# Editing a nanobody against a Halieaceae carrier domain-containing protein

The target, a carrier domain-containing protein from Halieaceae: MADYQSCLAFLCELLQKYNRKRVMINENTGLVTDLGLSSLEVMEVIEQIEDHYDISIPLNILPDVNTVADLARKIRDINS

The starting nanobody, numbered sequentially along its chain: EVQLVESGGGLVQAGGSLRLSCVASGITIGGYLLAWYRQPPGNERDWVATIFRERLYYADSVKGRFTVSRDNAKNTLYLQMNSLEPEDTATYYCWDLEGQIWGQGTLVTVSS

The two are predicted to dock like this:
């Protein structure tokens, strides 16, 4: 089951391995703008999400996903 | 810093072809994920195609007709559009993931 809060918790923990800038990671944290993820790192994060939830994340959502909250909502919506 | 400028749009008859260009400038984007989107008049933006390094992805509606490619030396993304249909009429935008930016758009009109 992937509700918003569980997705948020998973994402915040997952993203810690990419937290080179040691910023606070919460629902308002920008994947690119705050964490500075590269294209490769974004695709790695997506792959790990897909493996964890056994889902496929369509690439067409990427322009709509700026923050951790945005991504959590998309995961929830895909699993709903 | 990163700037995207689309060109190549125009009026074309159904069955025709166009090649769109998106020139990127600014810092080297780590930037292997670039995409084309389109916004038909009065409708929401639709995804068209993505290039990620050597991987190419296409919306079902354009598979077999459109080809996305990139010339890294020119920092240019291309969209070759063949067998155009009136339903392909839209403003076409390129988008850069790492820069989080859109181009200004180039209008493609496909007449019957």
């Amino acid at each position: 089951m992937a509700d918003y809060q569980s997705c948020l918790a998973f994402l915040c923990e997952l993203l810690q391995k990419y937290n080179r800038k040691r910023v606070m990671i919460n629902e308002n944290t920008g994947l690119v703008t705050d964490l500075g993820l590269s294209s490769l790192e974004v695709m790695e994060v997506i792959e790990q999400i897909e493996d964890h939830y056994d889902i496929s994340i369509p690439l067409n959502i990427l322009p709509d996903v700026n923050t951790v909250a945005d991504l959590a909502r998309k995961i929830r919506d895909i699993n709903s | 810093e990163v700037q995207l400028v689309e060109s190549g749009g125009g009026l074309v008859q159904a069955g025709g072809s166009l090649r769109l260009s998106c020139v990127a400038s600014g810092i080297t984007i780590g930037g292997y994920l670039l995409a084309w989107y389109r916004q038909p008049p009065g409708n929401e933006r639709d995804w068209v195609a993505t290039i990620f390094r050597e991987r190419l992805y296409y919306a079902d509606s354009v598979k077999g007709r459109f080809t996305v490619s990139r010339d890294n030396a020119k920092n240019t993304l291309y969209l070759q559009m063949n067998s155009l249909e009136p339903e392909d009429t839209a403003t076409y935008y390129c988008w850069d993931l790492e820069g989080q930016i859109w181009g200004q758009g180039t209008l493609v009109t496909v007449s019957s």

All structures and outcomes here are model-based predictions, and none has been tested by experiment.

1. Is the starting design, our first reference, improved by F52->R? It appears not; predicted binding worsens. In the binder's CDR2, F52 rests against the target's helical residues S39, L40 and M43. With arginine, the complex cannot be modelled reliably. A flexible, charged side chain is probably a poor substitute for a flat ring on this largely greasy patch. F52 stays.

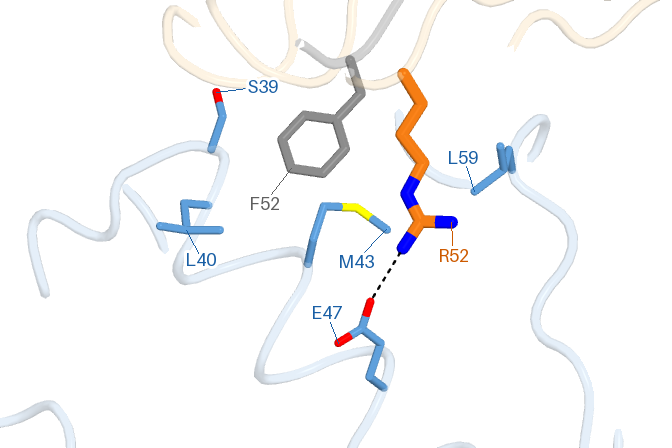
F52->R beside target S39, L40, M43, E47 and L59, with the old side chain gray, the new one orange and target residues blue. Throughout, dashed lines are the polar contacts of just the one model drawn; a bond that most other predictions lack is treated as absent in the text.

2. If L33->W were adopted, would it be worth keeping? Not especially; predicted binding barely changes. The CDR1 leucine lies against target M43 and L62. Tryptophan keeps both, reaches L59 and shows a backbone hydrogen bond to S39. There seems to be room for the larger ring but no reward for it, so L33 remains.

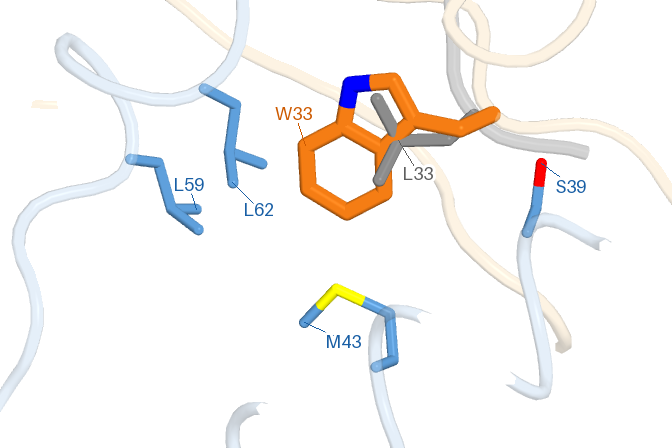
L33->W with target S39, M43, L59 and L62.

3. Does the Y32->L variant outperform the reference at binding? Yes, it is predicted to, and it becomes the new reference. Either side chain at this CDR1 position only grazes target S39. The differences lie elsewhere: binder Y37 gains a hydrogen bond to the backbone of target N60, and binder R55 forms a salt bridge with target E47. The benefit may be indirect, through how the nanobody settles on the surface.

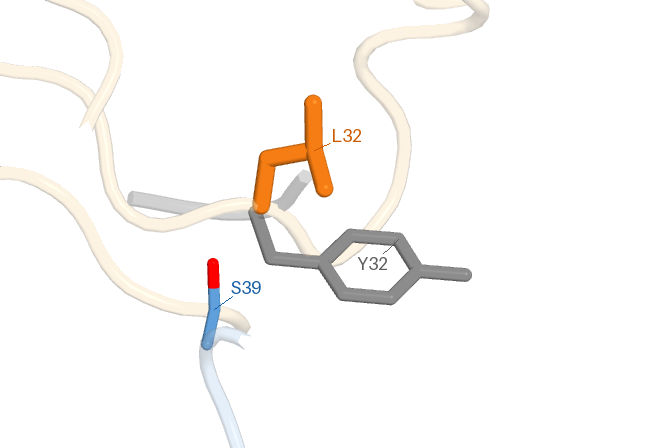
Y32->L near target S39.

4. Might the W95->F variant be expected to bind more poorly? Yes, poorer binding is expected. W95, in CDR3, covers target L62 and P63, whereas phenylalanine reaches only P63. Binder L97 picks up L62, but binder L33 loses it, and binder E98 no longer packs against target S39. The smaller ring seems to unsettle its neighbours, and W95 is retained.

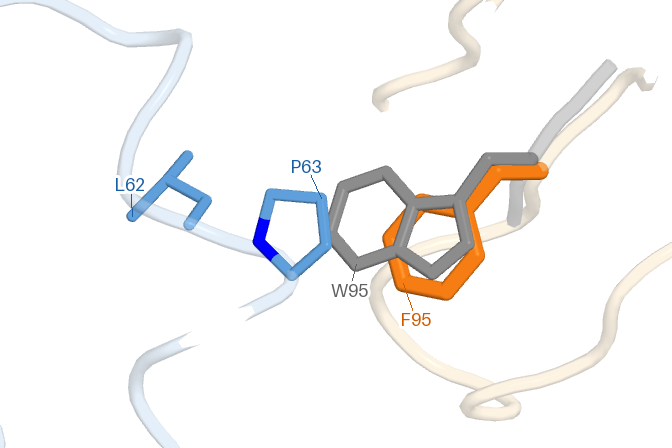
W95->F against target L62 and P63.

5. Which better describes the G31->D + Q100->R variant: a stronger binder than the reference, or a weaker one? A stronger one by prediction, so both edits are carried forward. CDR1 position 31 just brushes target S39 before and after. In CDR3, Q100 leans on target V32, while arginine reaches N66 and hydrogen-bonds to the backbone of P63 and V65. Its long side chain, tipped with hydrogen-bond donors, suits exposed carbonyls, but this step cannot separate the two edits.

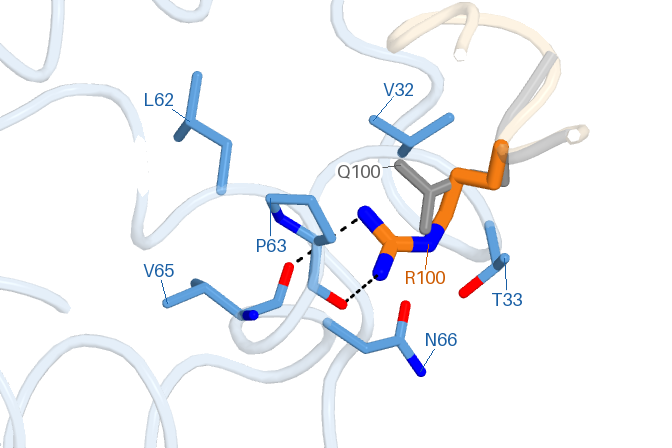
Q100->R among target V32, T33, L62, P63, V65 and N66.

6. Is the binder improved by Y57->W? It appears so; predicted binding strengthens, and this variant becomes the reference. The CDR2 tyrosine sits against target L59, and tryptophan spans both L59 and M43. Its broader ring plausibly shields more of this hydrophobic surface from water.

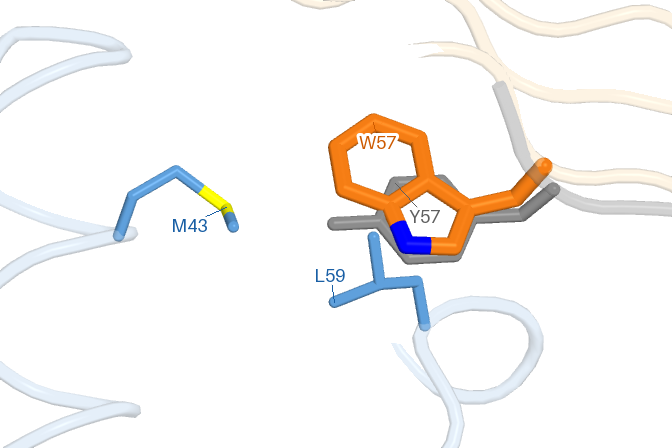
Y57->W against target M43 and L59.

7. Would E98->H be worth keeping for binding purposes? No, predicted binding declines sharply. E98, in CDR3, nestles against target S38 and S39 and hydrogen-bonds to both the side chain and the backbone of S39. Histidine loses these bonds and only skims V32, L37, S38 and S39. A carboxylate can accept bonds from a serine hydroxyl and a backbone amide together, which the ring apparently cannot reproduce. E98 stays.

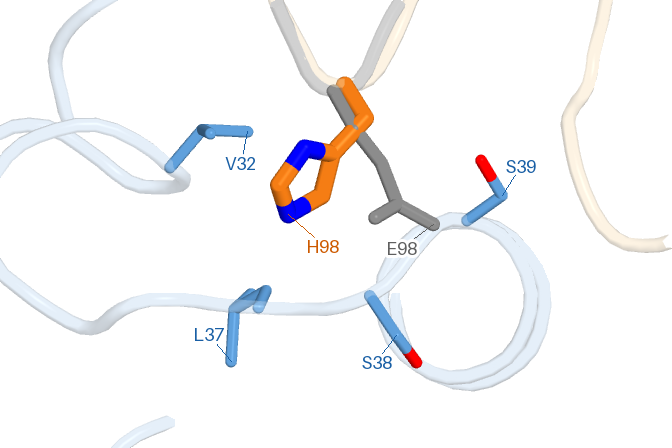
E98->H near target V32, L37, S38 and S39.

8. Does the R100->L variant outperform the reference? No, it is predicted to underperform, and R100 is kept. Leucine gives up the hydrogen bonds to the backbone of target P63 and V65, along with the contact with N66. It touches only V32, as the original glutamine did. Losing hold of the stretch from P63 to N66 is the likely cost.

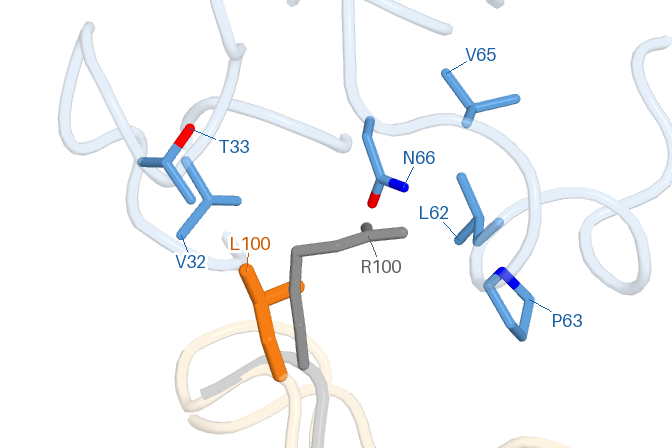
R100->L among target V32, T33, L62, P63, V65 and N66.

9. Might the W95->T variant be expected to bind more poorly? Yes, far poorer binding is expected, so it is discarded. Where tryptophan lies over target L62 and P63, threonine offers only a short, partly polar stub, and no trustworthy binding arrangement emerges. Together with step 4, this suggests that the site needs a large ring: the smaller the replacement, the greater the predicted loss.

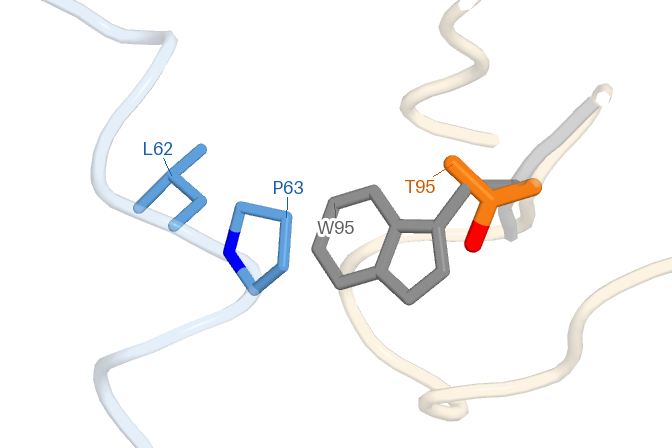
W95->T beside target L62 and P63, with the variant laid onto the earlier design's pose.

10. Is the L97->G variant a stronger binder than the reference, or a weaker one? A much weaker one, according to the prediction. L97, in CDR3, fits against target S39 and V42; with glycine, the nanobody's placement becomes uncertain. Removing the side chain probably leaves a hydrophobic gap, and may also loosen the loop that carries binder E98. The leucine stays.

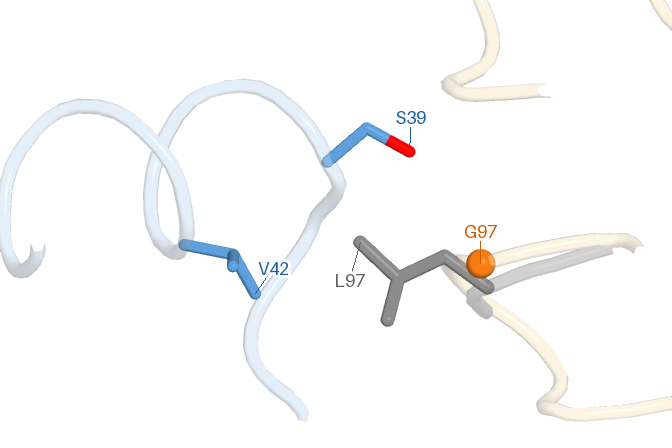
L97->G beside target S39 and V42.

11. Is the binder improved by R100->F? It appears not; predicted binding is about the same, and the reference stands. Phenylalanine cannot make arginine's hydrogen bonds, but it lies across target V32, P63, V65 and N66. Meanwhile, binder W57 loses touch with target M43. Compared with leucine in step 8, this suggests that reaching the stretch from P63 to N66 matters more than charge, whether by hydrogen bonding or by broad packing.

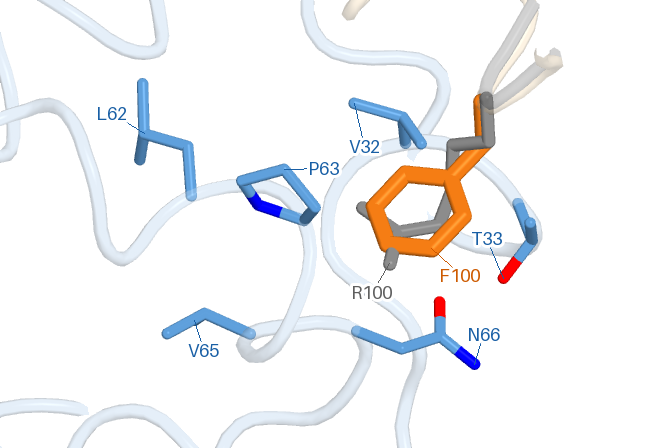
R100->F among target V32, T33, L62, P63, V65 and N66.

12. If L32->I + L33->S were adopted, would the pair be worth keeping? No, predicted binding falls steeply. Position 32 still only grazes target S39. Serine at 33 keeps the backbone hydrogen bond to S39 that leucine makes in the current reference, but loses target M43 and L62. In the binder's framework, Y37 moves its hydrogen bond from the backbone of target N60 to that of L59, and R45 meets target P63. The lost hydrophobic packing is a plausible cause, though neither edit is tried alone.

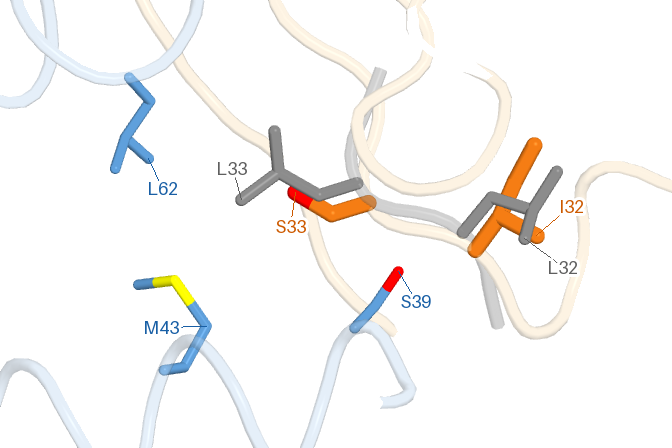
L32->I + L33->S near target S39, M43 and L62.

13. Does the R55->F variant outperform the reference? No, they are predicted to perform alike, so R55 remains. This CDR2 arginine forms a salt bridge with target E47, while phenylalanine finds no lasting partner. Binder W57 also slips off target M43. The salt bridge seems to be worth little, perhaps because water competes well for both charges.

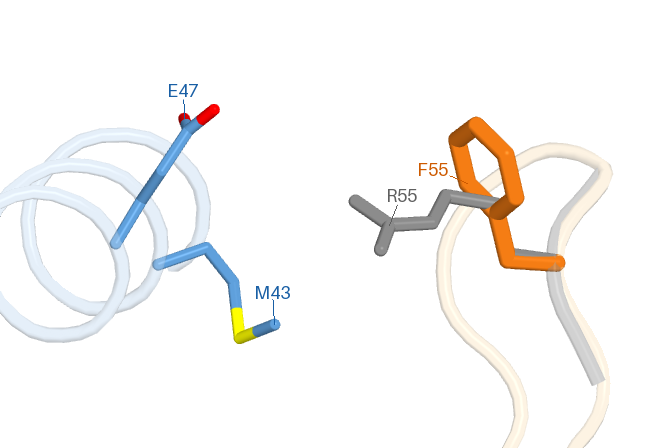
R55->F near target M43 and E47.

14. Might the L32->F + F52->I variant be expected to bind more poorly? Yes, much poorer binding is expected, and neither edit is kept. Position 32 again makes only glancing contact with target S39. Isoleucine at 52 keeps S39 but loses L40 and M43, and binder W57 loses M43 as well. Hydrophobicity alone may not replace the ring's reach, although the edit at 32 could share the blame.

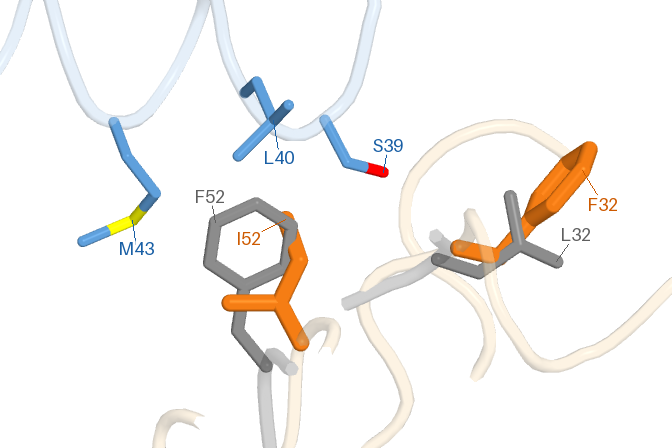
L32->F + F52->I near target S39, L40 and M43.

15. Which better describes the R53->Y + W57->M variant: a stronger binder than the reference, or a weaker one? A weaker one, as modelled, so the pair is dropped. In CDR2, R53 lies against target L40, whereas tyrosine holds no consistent contact. Methionine at 57 retains target L59 but not M43. Both edits thin the coverage of hydrophobic surface, and either could account for the decline.

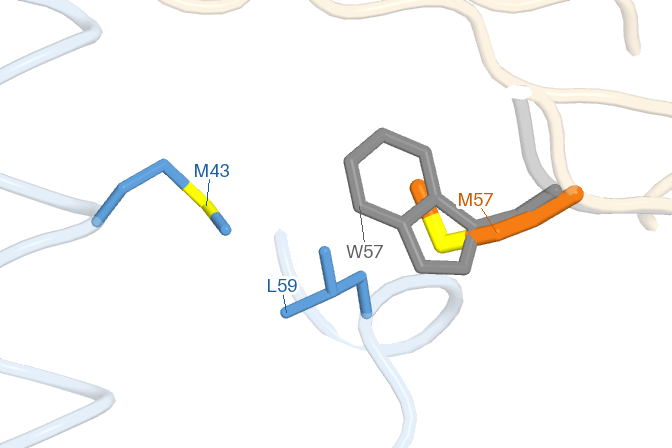
W57->M against target M43 and L59.

16. Is the binder improved by T50->N? It appears not; predicted binding hardly moves, and T50 stays. In the current reference, this CDR2 threonine scarcely reaches target L59. Asparagine makes firmer contact, but a polar amide probably gains little from a leucine side chain.

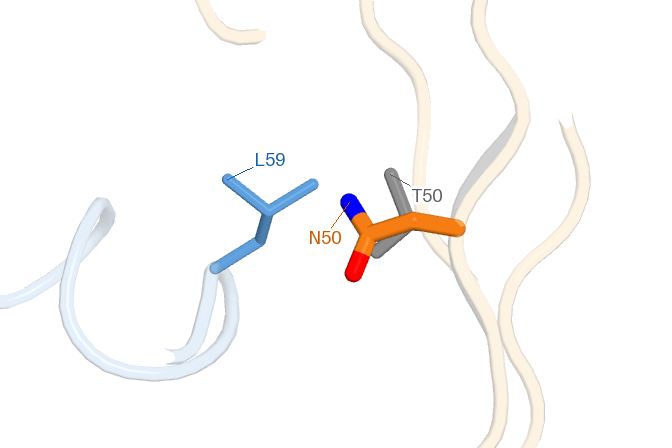
T50->N beside target L59.

17. Would L32->R be worth keeping for binding purposes? Yes, predicted binding improves greatly, and the variant becomes the reference. Arginine, like leucine, only brushes target S39. The one new contact is elsewhere, a hydrogen bond from binder R100 to the backbone of target L62. Attraction to this acidic target or a shift in CDR1 might contribute, but the contacts do not explain so large a gain.

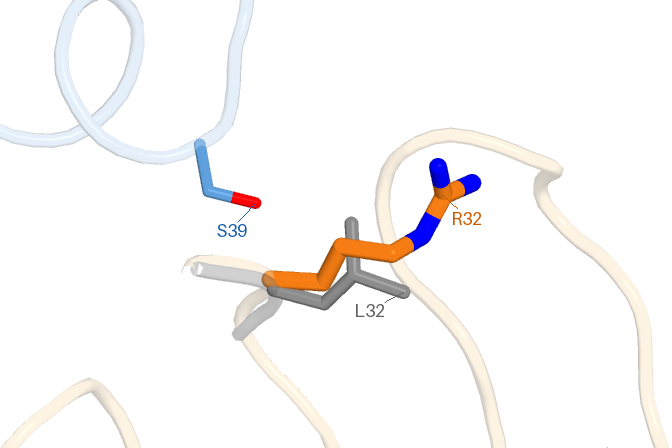
L32->R near target S39.

18. Does the E98->M variant outperform the reference? No, it is predicted to fall far short, and glutamate is retained. Methionine has a similar length and still lies against target S38 and S39, but the hydrogen bonds to S39 disappear. Read alongside step 7, this suggests that filling the space is not enough and that those bonds are central to the interface.

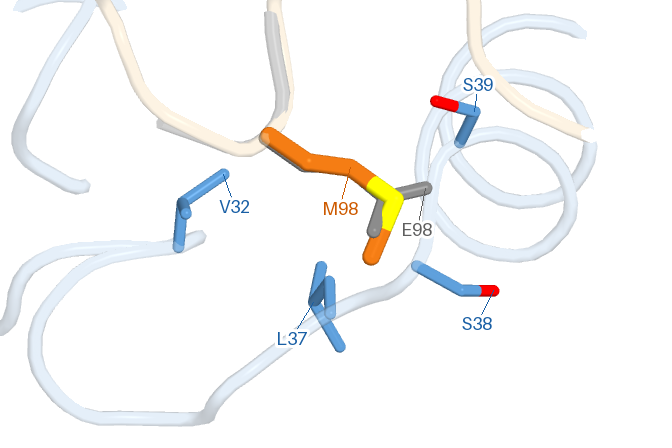
E98->M near target V32, L37, S38 and S39.

19. Might the R55->L variant be expected to bind more poorly? No; binding should be similar, and the reference is unchanged. Leucine gives up the salt bridge with target E47 and makes no stable contact in its place. As in step 13, the charge pair looks dispensable.

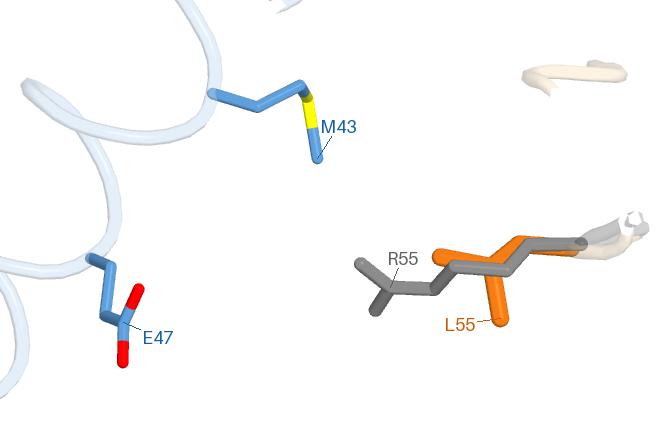
R55->L near target M43 and E47.

The best design is the reference from step 17. It carries G31->D + Y32->R + Y57->W + Q100->R, has a confidently modelled interface and is predicted to bind far better than the start.

Its sequence: EVQLVESGGGLVQAGGSLRLSCVASGITIGDRLLAWYRQPPGNERDWVATIFRERLWYADSVKGRFTVSRDNAKNTLYLQMNSLEPEDTATYYCWDLEGRIWGQGTLVTVSS

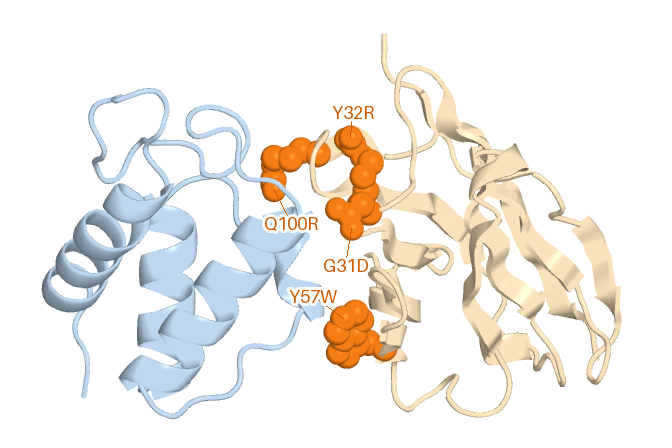
The whole final complex, with the target pale blue, the binder pale orange and side chains that differ from the start as orange spheres.

The predictions favor broad hydrophobic coverage of the target's helices, anchored by hydrogen bonds to its S39. On the binder, that means glutamate at 98 for those bonds, tryptophan at 95 over target L62 and P63, and leucine at 97 against V42. Around target L40, M43 and L59, they favor the binder's F52 and W57, with leucine or tryptophan at 33. The unedited framework residues Y37, W47 and W102 complete the contact with target N60 and P63.

Binder position 100 does best with a side chain that reaches the target's stretch from P63 to N66, as arginine and phenylalanine do and leucine does not. Arginine is favored at binder position 32, despite making little direct contact. Binder positions 50 and 55 tolerate the replacements tried, without gain.

The predictions argue against shrinking the binder's side chains at 95 or 97, putting arginine at 52, or giving up the hydrogen bonds at 98. Smaller side chains at 33, 52 and 57 also look risky, though that evidence comes mostly from paired edits.